The antibody covered a patch of archease made of a short, largely hydrophobic helix, the loop following it, and neighbouring strands from both ends of the chain.

Target sequence: MSLQPAIIEFGTGIDLHGQNVTEAARRAVWNAIHQSSLMFLGLFGPNTSKNMIVEVTVATTRPKEIDQKVLLDELPHGNGKINIVDGGLEIEGRKGSGDYSLIVNAAVIVKIDVSS

Starting Fv: VH: QVQLVESGGGVVRPGRSLRLSCAASGFTFSNNGMNWVRQAPGKGLEWVAYIHYDGSGKYYRDSVKGRFTISRDDSKNTLYLQMNSLRTEDTAVYYCARNRDPDEDEEVPIPRIDVWGLGTTVTVSS VL: DIVMTQSPLSLSVTPGEPASISCRSSQSLQLLIGIYVLDWYLQKPGHSPQLLIYLASNRASGVPDRFSGSGSGTEYTLKISRVEAEDVGVYYCMQRLRPPITFGQGTKLEIK

In silico complex, binder last:
Amino acid sequence: MSLQPAIIEFGTGIDLHGQNVTEAARRAVWNAIHQSSLMFLGLFGPNTSKNMIVEVTVATTRPKEIDQKVLLDELPHGNGKINIVDGGLEIEGRKGSGDYSLIVNAAVIVKIDVSS
Amino acid sequence: QVQLVESGGGVVRPGRSLRLSCAASGFTFSNNGMNWVRQAPGKGLEWVAYIHYDGSGKYYRDSVKGRFTISRDDSKNTLYLQMNSLRTEDTAVYYCARNRDPDEDEEVPIPRIDVWGLGTTVTVSS
Amino acid sequence: DIVMTQSPLSLSVTPGEPASISCRSSQSLQLLIGIYVLDWYLQKPGHSPQLLIYLASNRASGVPDRFSGSGSGTEYTLKISRVEAEDVGVYYCMQRLRPPITFGQGTKLEIK
């Protein structure tokens, strides 16, 4: 039995005023999950999800502010693993305002335990 | 014993609406994703829409997006397709099809589209 | 969209002889090593489609072992080792790796 990477999907989450990095990350994970093949193949079904691991990598400028439980709760099924890395983007709107837009990126990898 | 039966087809003019139903029996409907697939007269198969087992994901071919809505009522073991703003190119036999969630002990733990209904005919003509 | 191209579009086969149908995809259908999300269906005259082969090479329940599927990447083959009268109909390959689900054009199999 071995875990094989099956599908990788990417998502982007934005918080226009930079106040909730966890919500931007949640939106990125949601975006990745809903983009296609993960749901479309039915891989998150009642029995199929028991044979898979969902690995989420979140790239953000504020990694320490992420509430990982919120991200895990966004996963429909399966065993979840969260990795948070430096990345993403912050853009100040008006110079000197302190009002930043946050962009968070996510990658969702589904690994399936294939028994022969 | 596994059975899918479509209904609600008919003859309508362009711009009108129809609602298709697919009655399921012989399996646990709530465990399975469902598809609509259509076949125009004398033509091949064309996928229309998919709904996840719990209703959380709905997917459509581009040509029906915004006009068709897939839904399910697990208490009635029924799949629906609401078809609005119908066009002549929507004329087809419409099949529902089960995306079977595999049993825990199956060799290949990936769902598959295995059972199709009998079809219901939709004709959109002036 | 992933385009599926079948050949031939029509076959006429003497009973007992083999038949082979090809399906090509515009991009790889690989999900993981050894797993290709390509299914084969038979639509007999007057009937709805029935699943023959899933994931390129797995026979569906109740499908005779004279049917076999093979292939990888972008090229797939359905083989019937000895065609029988009940095998008449239109054969479709289908990919479900990426939405939208797309089918080949169909291959009509007839008995000589």
């Amino acid at each position: 039995m071995s875990l094989q990477p099956a599908i990788i999907e990417f998502g982007t989450g934005i918080d226009l005023h930079g106040q909730n990095v966890t919500e931007a990350a949640r939106r990125a994970v949601w975006n990745a999950i809903h983009q296609s093949s993960l749901m479309f193949l039915g891989l998150f079904g009642p029995n199929t999800s028991k044979n898979m691991i969902v690995e989420v990598t979140v790239a953000t400028t504020r990694p320490k502010e992420i509430d990982q439980k919120v991200l895990l709760d966004e996963l429909p099924h399966g065993n979840g693993k969260i990795n948070i890395v430096d990345g993403g983007l912050e853009i100040e709107g008006r110079k000197g305002s302190g009002d930043y837009s946050l962009i968070v990126n996510a990658a969702v990898i589904v690994k399936i335990d294939v028994s022969s | 014993q596994v059975q899918l039966v479509e209904s609600g087809g008919g003859v309508v003019r362009p711009g009108r609406s129809l609602r298709l139903s697919c009655a399921a029996s012989g399996f646990t409907f709530s465990n399975n994703g469902m598809n609509w697939v259509r076949q125009a007269p004398g033509k091949g198969l064309e996928w229309v829409a998919y709904i996840h087992y719990d209703g959380s994901g709905k997917y459509y071919r581009d040509s029906v997006k915004g006009r068709f809505t897939i839904s399910r009522d697990d208490s009635k073991n029924t799949l629906y397709l609401q078809m609005n703003s119908l066009r002549t190119e929507d004329t087809a036999v419409y099949y529902c099809a089960r995306n079977r969630d595999p049993d825990e002990d199956e060799e290949v733990p990936i769902p598959r589209i295995d059972v199709w209904g009998l079809g219901t005919t939709v004709t959109v003509s002036s | 969209d992933i385009v599926m191209t079948q050949s031939p579009l029509s076959l006429s086969v003497t009973p007992g002889e083999p038949a082979s149908i090809s399906c090509r995809s515009s991009q790889s259908l690989q999900l993981l090593i050894g797993i290709y999300v390509l299914d084969w269906y038979l639509q007999k005259p007057g009937h709805s489609p029935q699943l023959l082969i899933y994931l390129a090479s797995n026979r569906a329940s109740g499908v005779p072992d004279r049917f076999s599927g093979s292939g990888s990447g972008t090229e797939y083959t359905l083989k019937i080792s000895r065609v029988e009268a009940e095998d008449v109909g239109v054969y479709y390959c289908m990919q479900r790796l990426r939405p939208p689900i797309t089918f080949g054009q169909g291959t009509k199999l007839e008995i000589k």

Antibody residues are marked HC (heavy chain) or LC (light chain) and numbered sequentially along each chain; unmarked residues are the target's. All structures and binding effects were computed and would need confirmation by experiment.

### Mutant 1

HC D101F+P109R replaced an aspartate that contacted Pro46 and hydrogen-bonded to Asn47 and Thr48, and a proline resting on Ile112. The predicted interaction was weakened, so the starting design remained the baseline. No reliable pose emerged to explain the loss.

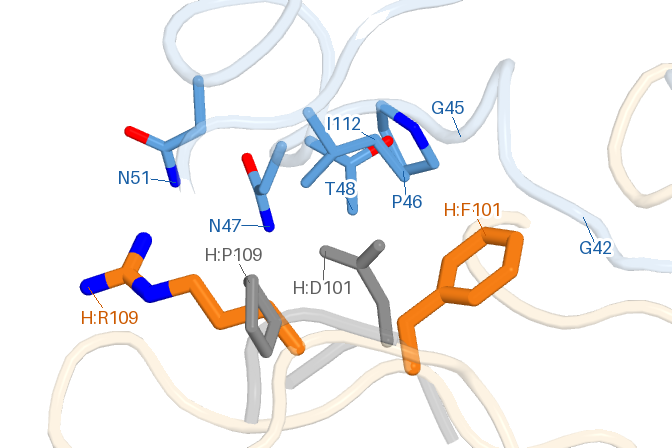
HC D101F+P109R near Pro46, Asn47 and Ile112, with old side chains gray, new ones orange and target residues blue. Here and below, any dashes link polar atoms that lie close in one sampled model; the discussion ignores those that don't recur across predictions.

### Mutant 2

HC Y59F + LC R96K changed a tyrosine lying against Met39 and an arginine grazing Phe40 and Leu41. The pair seemed inconsequential for predicted binding and was dropped. The phenylalanine contacted Ser36, Met39 and Phe40, while the lysine met Phe40 and hydrogen-bonded to the Leu41 backbone. Conserving the ring and the charge probably limited the effect.

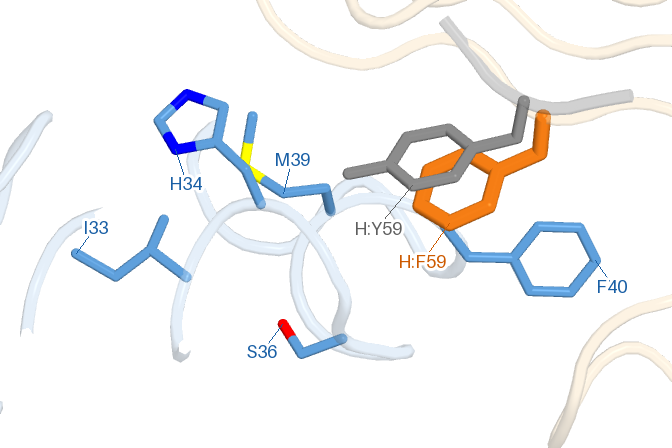
HC Y59F beside Ser36, Met39 and Phe40.

### Mutant 3

HC E107T replaced a glutamate that brushed Ser115. Computed against the baseline, the outcome was flat, and the glutamate stayed. Threonine only skimmed Val114, Ser115 and Ser116, suggesting that neither side chain contributed much.

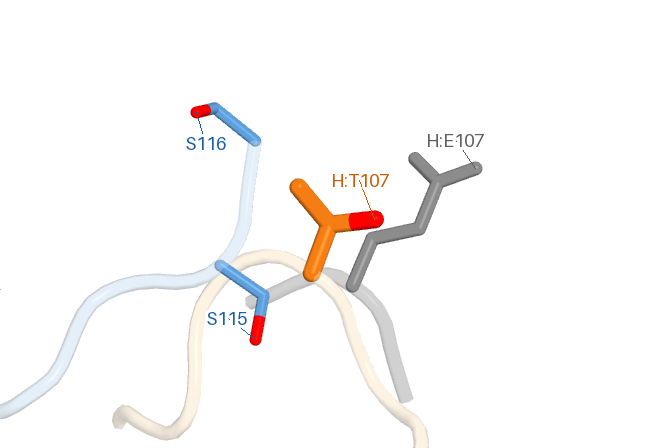
HC E107T near Ser115 and Ser116.

### Mutant 4

HC D101Y+P109N + LC L97V+R98Q altered the HC contacts with Pro46 through Thr48 and Ile112, a leucine whose backbone bonded to Ser37, and an arginine loosely adjoining the helix. Predicted binding worsened, and the baseline stood. The pose was too uncertain to apportion blame.

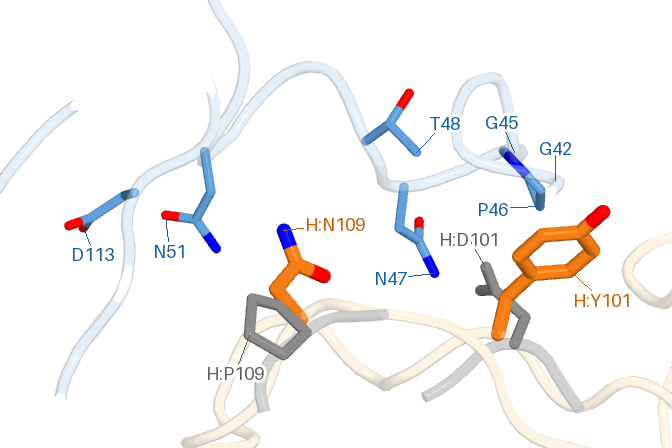
HC D101Y+P109N near Pro46, Asn47 and Asn51.

### Mutant 5

HC G57S+P109D replaced a glycine just reaching Met39 and the proline on Ile112. The modelled interaction was weakened, and neither change was kept. Contacts could not be assigned, although losing HC Pro109 was common to every setback so far.

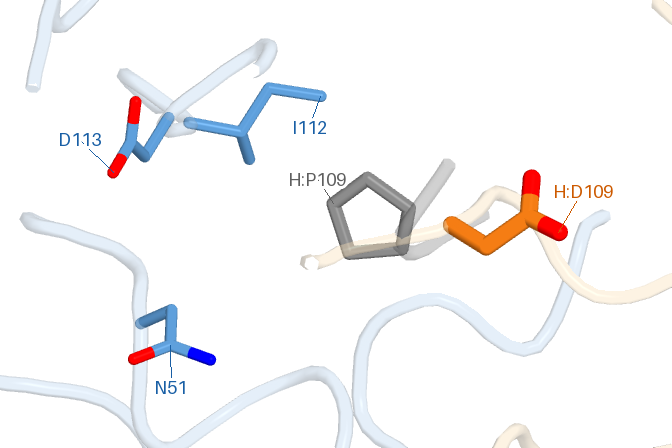
HC P109D near Asn51, Ile112 and Asp113.

### Mutant 6

HC Y53N+Y59V removed rings lying against Gly45 and Pro46, and against Met39, respectively. This appeared to matter little for predicted binding and was not adopted. Asparagine only grazed the loop, and valine met Ser36. HC Tyr50 took up contact with Met39, perhaps compensating.

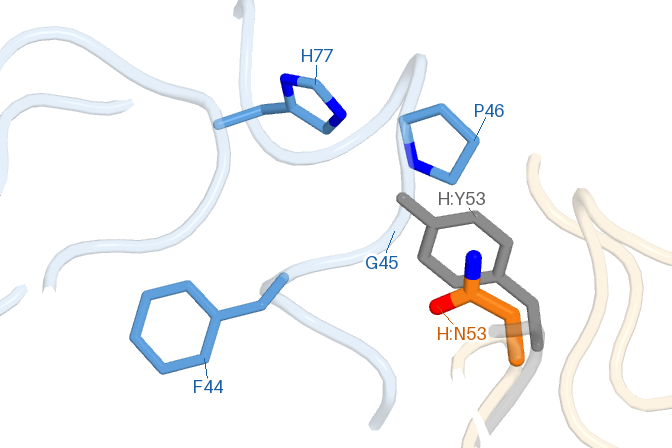
HC Y53N beside Phe44, Gly45 and Pro46.

### Mutant 7

HC P102T+P109N + LC I101V changed a proline whose backbone bonded to Asn47, the proline on Ile112 and an isoleucine on Phe40. The computed outcome was negative for binding, leaving the baseline in place. No dependable pose was found, but removing two prolines may have loosened CDR-H3.

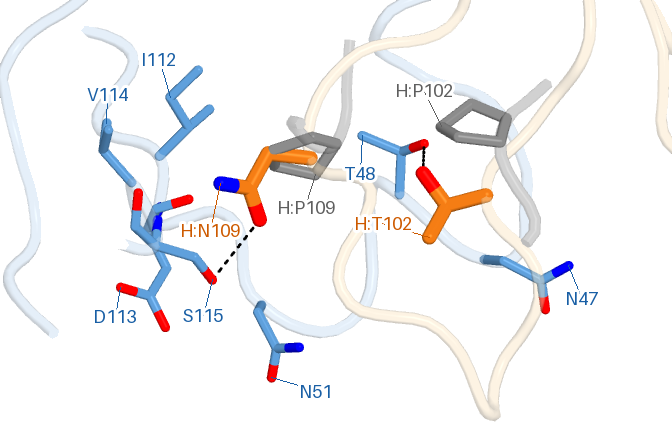
HC P102T+P109N near Asn47, Asn51 and Ile112.

### Mutant 8

LC L32I+I33N+I101M replaced a leucine on Pro5 and Ala6, an isoleucine without a steady partner, and the isoleucine on Phe40. Predicted binding improved, and this mutant became the baseline. LC Ile32 contacted Gln4, Ala6 and Val114, LC Asn33 brushed Gln4, and LC Met101 lay against Phe40. Bridging the two ends of the target chain may have helped.

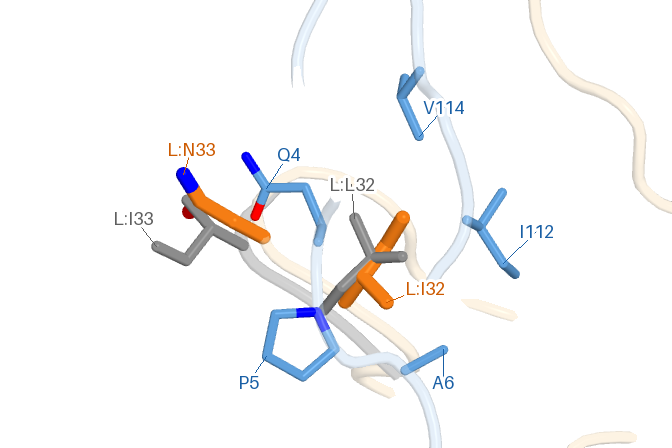
LC L32I+I33N beside Gln4, Ala6 and Val114.

### Mutant 9

LC M101I reverted the methionine on Phe40. The predicted interaction was preserved, and the baseline kept methionine. Isoleucine made no steady contact here, yet cost little, so the preceding gain probably arose at LC position 32, 33 or both.

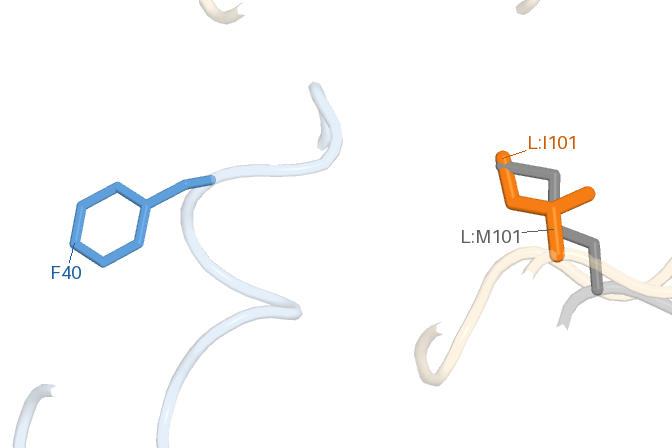
LC M101I near Phe40.

### Mutant 10

HC D101L removed the aspartate that lay along Gly45 through Asn47 and hydrogen-bonded to Asn47 and Thr48. It seemed favorable to predicted binding and joined the baseline. Leucine rested on Pro46 and Asn47, and the backbones of HC Glu106 and HC Glu107 gained bonds to Asn51, although HC Glu104 lost its salt bridge to Lys50. Leucine plausibly covered the loop without the cost of stripping water from a charge.

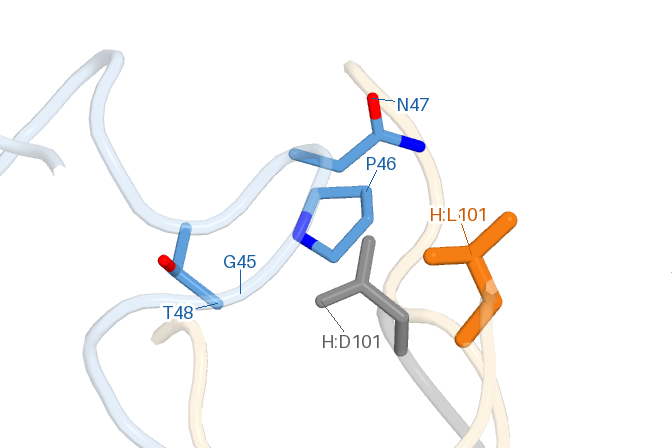
HC D101L beside Pro46, Asn47 and Thr48.

### Mutant 11

HC P109F changed only the proline, which now touched Thr48 and Ile112. Against the baseline, computed binding declined, so proline stayed. Phenylalanine reached Leu43 and Ile112, but both new bonds to Asn51 disappeared. Proline restricts the backbone and probably held CDR-H3 in a suitable shape.

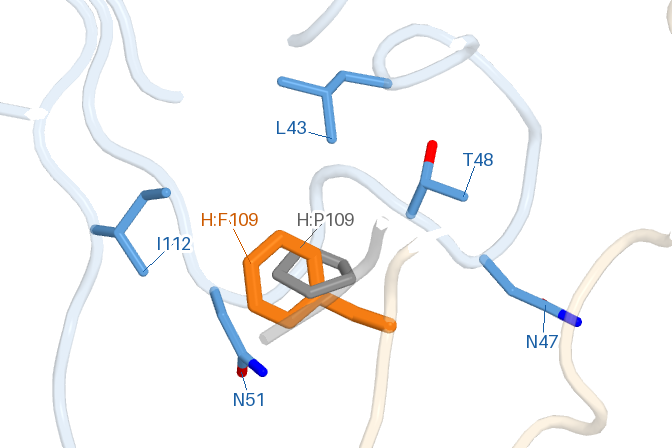
HC P109F near Leu43, Asn51 and Ile112.

### Mutant 12

HC Y53W + LC L31H+L97F+P99I replaced a tyrosine engaging Gly45, Pro46 and His77, leucines on Ala6 and near Leu41, and a proline against Ser36, Ser37 and Phe40. Predicted binding worsened greatly, and all four changes were discarded. Crowding by larger side chains was possible, but there was no trustworthy pose to show it.

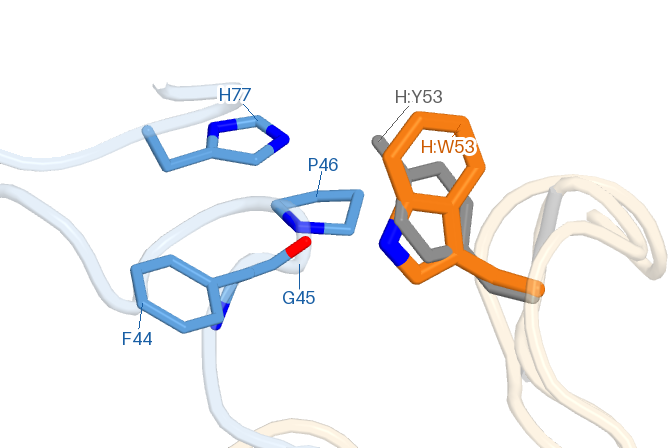
HC Y53W, overlaid on the baseline pose, near Gly45, Pro46 and His77.

### Mutant 13

In HC G33H + LC N33E+V37L+L97V, the old glycine and valine lacked steady contacts, the asparagine's backbone bonded to Gln4, and the leucine grazed Leu41. The modelled interaction was strengthened, and all four changes entered the baseline. HC His33 hydrogen-bonded to the backbones of Gly42 and Phe44, LC Glu33 kept the Gln4 bond, and LC Leu37 and LC Val97 only brushed Leu41. The histidine's pairing with loop backbone offered a likely explanation, though it was not tested alone.

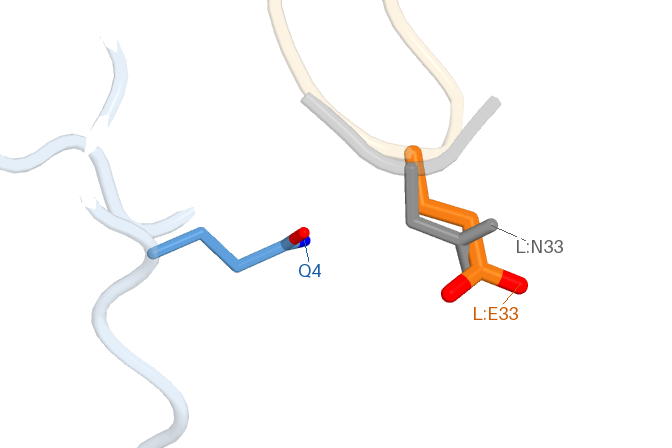
LC N33E beside Gln4.

### Mutant 14

HC H33L+E107H replaced that histidine, bonded to Gly42 and Phe44, and the glutamate whose backbone held Asn51. The pair appeared unfavorable to predicted binding and was dropped. Both new residues made only glancing contacts, without those bonds. Leucine's side chain cannot hydrogen-bond, but either change could have caused the decline.

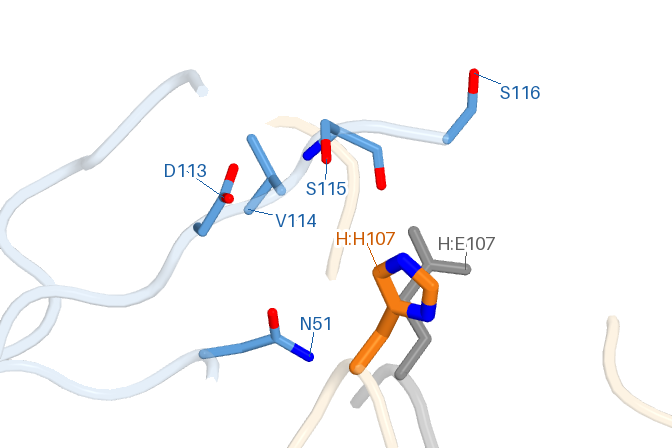
HC E107H near Asn51, Asp113 and Ser115.

### Mutant 15

HC G57L+P109L changed the glycine near Met39 and the proline on Ile112. The computed outcome was strongly negative, and the baseline was retained. HC Leu57 met Met39, while HC Leu109 lay against Asn51, which lost its bond to HC Glu107. A disturbed CDR-H3 was again the likelier cause.

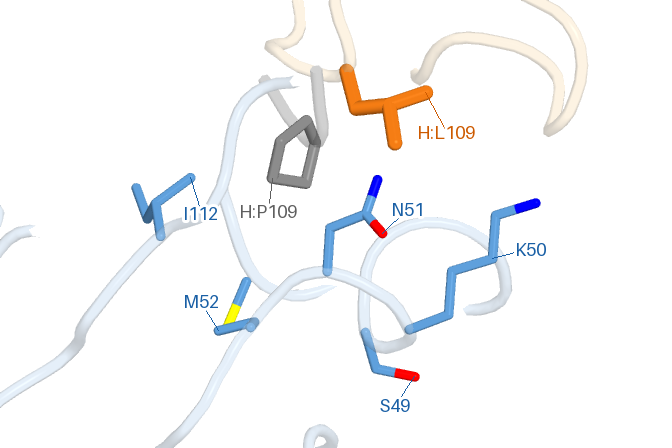
HC P109L near Asn51, Met52 and Ile112.

### Mutant 16

HC Y53I+E107N + LC I32Y+P99I altered the tyrosine on Gly45 and Pro46, the glutamate bonded to Asn51, the isoleucine on Gln4, Ala6 and Ile112, and the proline on Phe40. Predicted binding fell sharply, and nothing was carried forward. Each replacement kept some contact, although HC Asn31 lost Pro46, LC Glu33 lost Gln4 and LC Ile35 lost Val114. With gains elsewhere, the contacts did not explain so large a fall.

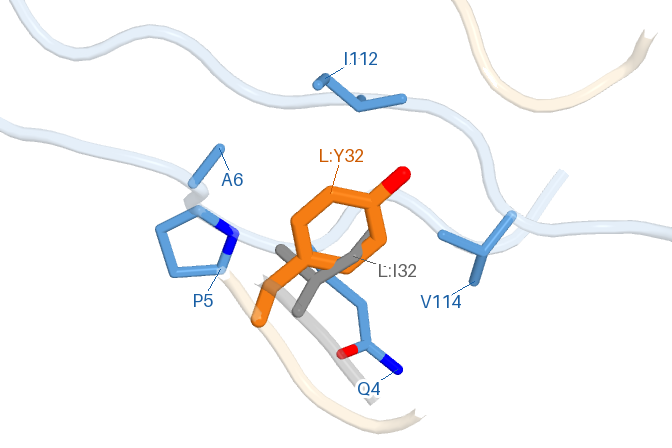
LC I32Y beside Ala6, Ile112 and Val114.

### Mutant 17

HC G57I+E106S replaced the glycine skirting Met39 and a glutamate brushing Asn51. The predicted interaction was strengthened, and both changes were kept. Isoleucine settled against His34 and Met39, while serine remained peripheral. HC Asp105 gained Lys50 and Asn51, and HC Val108 took over Ile112 from HC Pro109. Added nonpolar contact, a resettled CDR-H3 or both could have accounted for the gain.

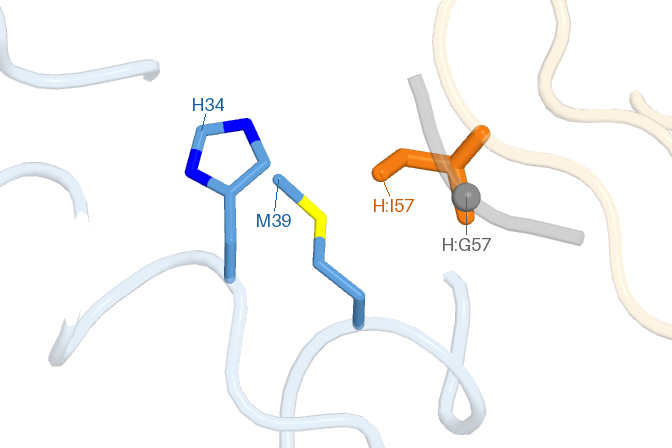
HC G57I beside His34 and Met39.

### What the predictions favored

Mutant 17 was the best design overall and was predicted to bind far better than the start. It carried HC G33H+G57I+D101L+E106S and LC L32I+I33E+V37L+L97V+I101M.

Final Fv: VH: QVQLVESGGGVVRPGRSLRLSCAASGFTFSNNHMNWVRQAPGKGLEWVAYIHYDGSIKYYRDSVKGRFTISRDDSKNTLYLQMNSLRTEDTAVYYCARNRLPDEDSEVPIPRIDVWGLGTTVTVSS VL: DIVMTQSPLSLSVTPGEPASISCRSSQSLQLIEGIYLLDWYLQKPGHSPQLLIYLASNRASGVPDRFSGSGSGTEYTLKISRVEAEDVGVYYCMQRVRPPMTFGQGTKLEIK

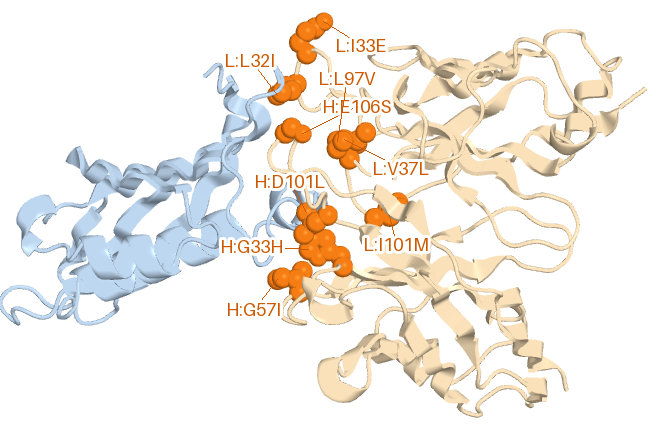
The final complex, with the target pale blue, the antibody pale orange and side chains differing from the start as orange spheres.

The predictions favored aromatic and nonpolar cover over Met39 and Phe40, supplied by HC Trp47, HC Ile57, HC Tyr59, LC Pro99 and LC Met101. Aliphatic side chains at LC positions 31, 32 and 35 suited the patch formed by Ala6, Ile112 and Val114. The target loop took a mixture: hydrogen bonds to its backbone from HC His33 and HC Tyr53, nonpolar contact from HC Ile110 on Leu43, and CDR-H3 backbone bonds to Asn51. Leucine in place of aspartate at HC position 101 was the only gain traced to a single change.

The clearest thing to avoid was replacing HC Pro109, since every mutant lacking it had weaker predicted binding. Less certainly, because these changes came in groups, the predictions also argued against losing HC His33 and against combining LC P99I with a change at HC Tyr53.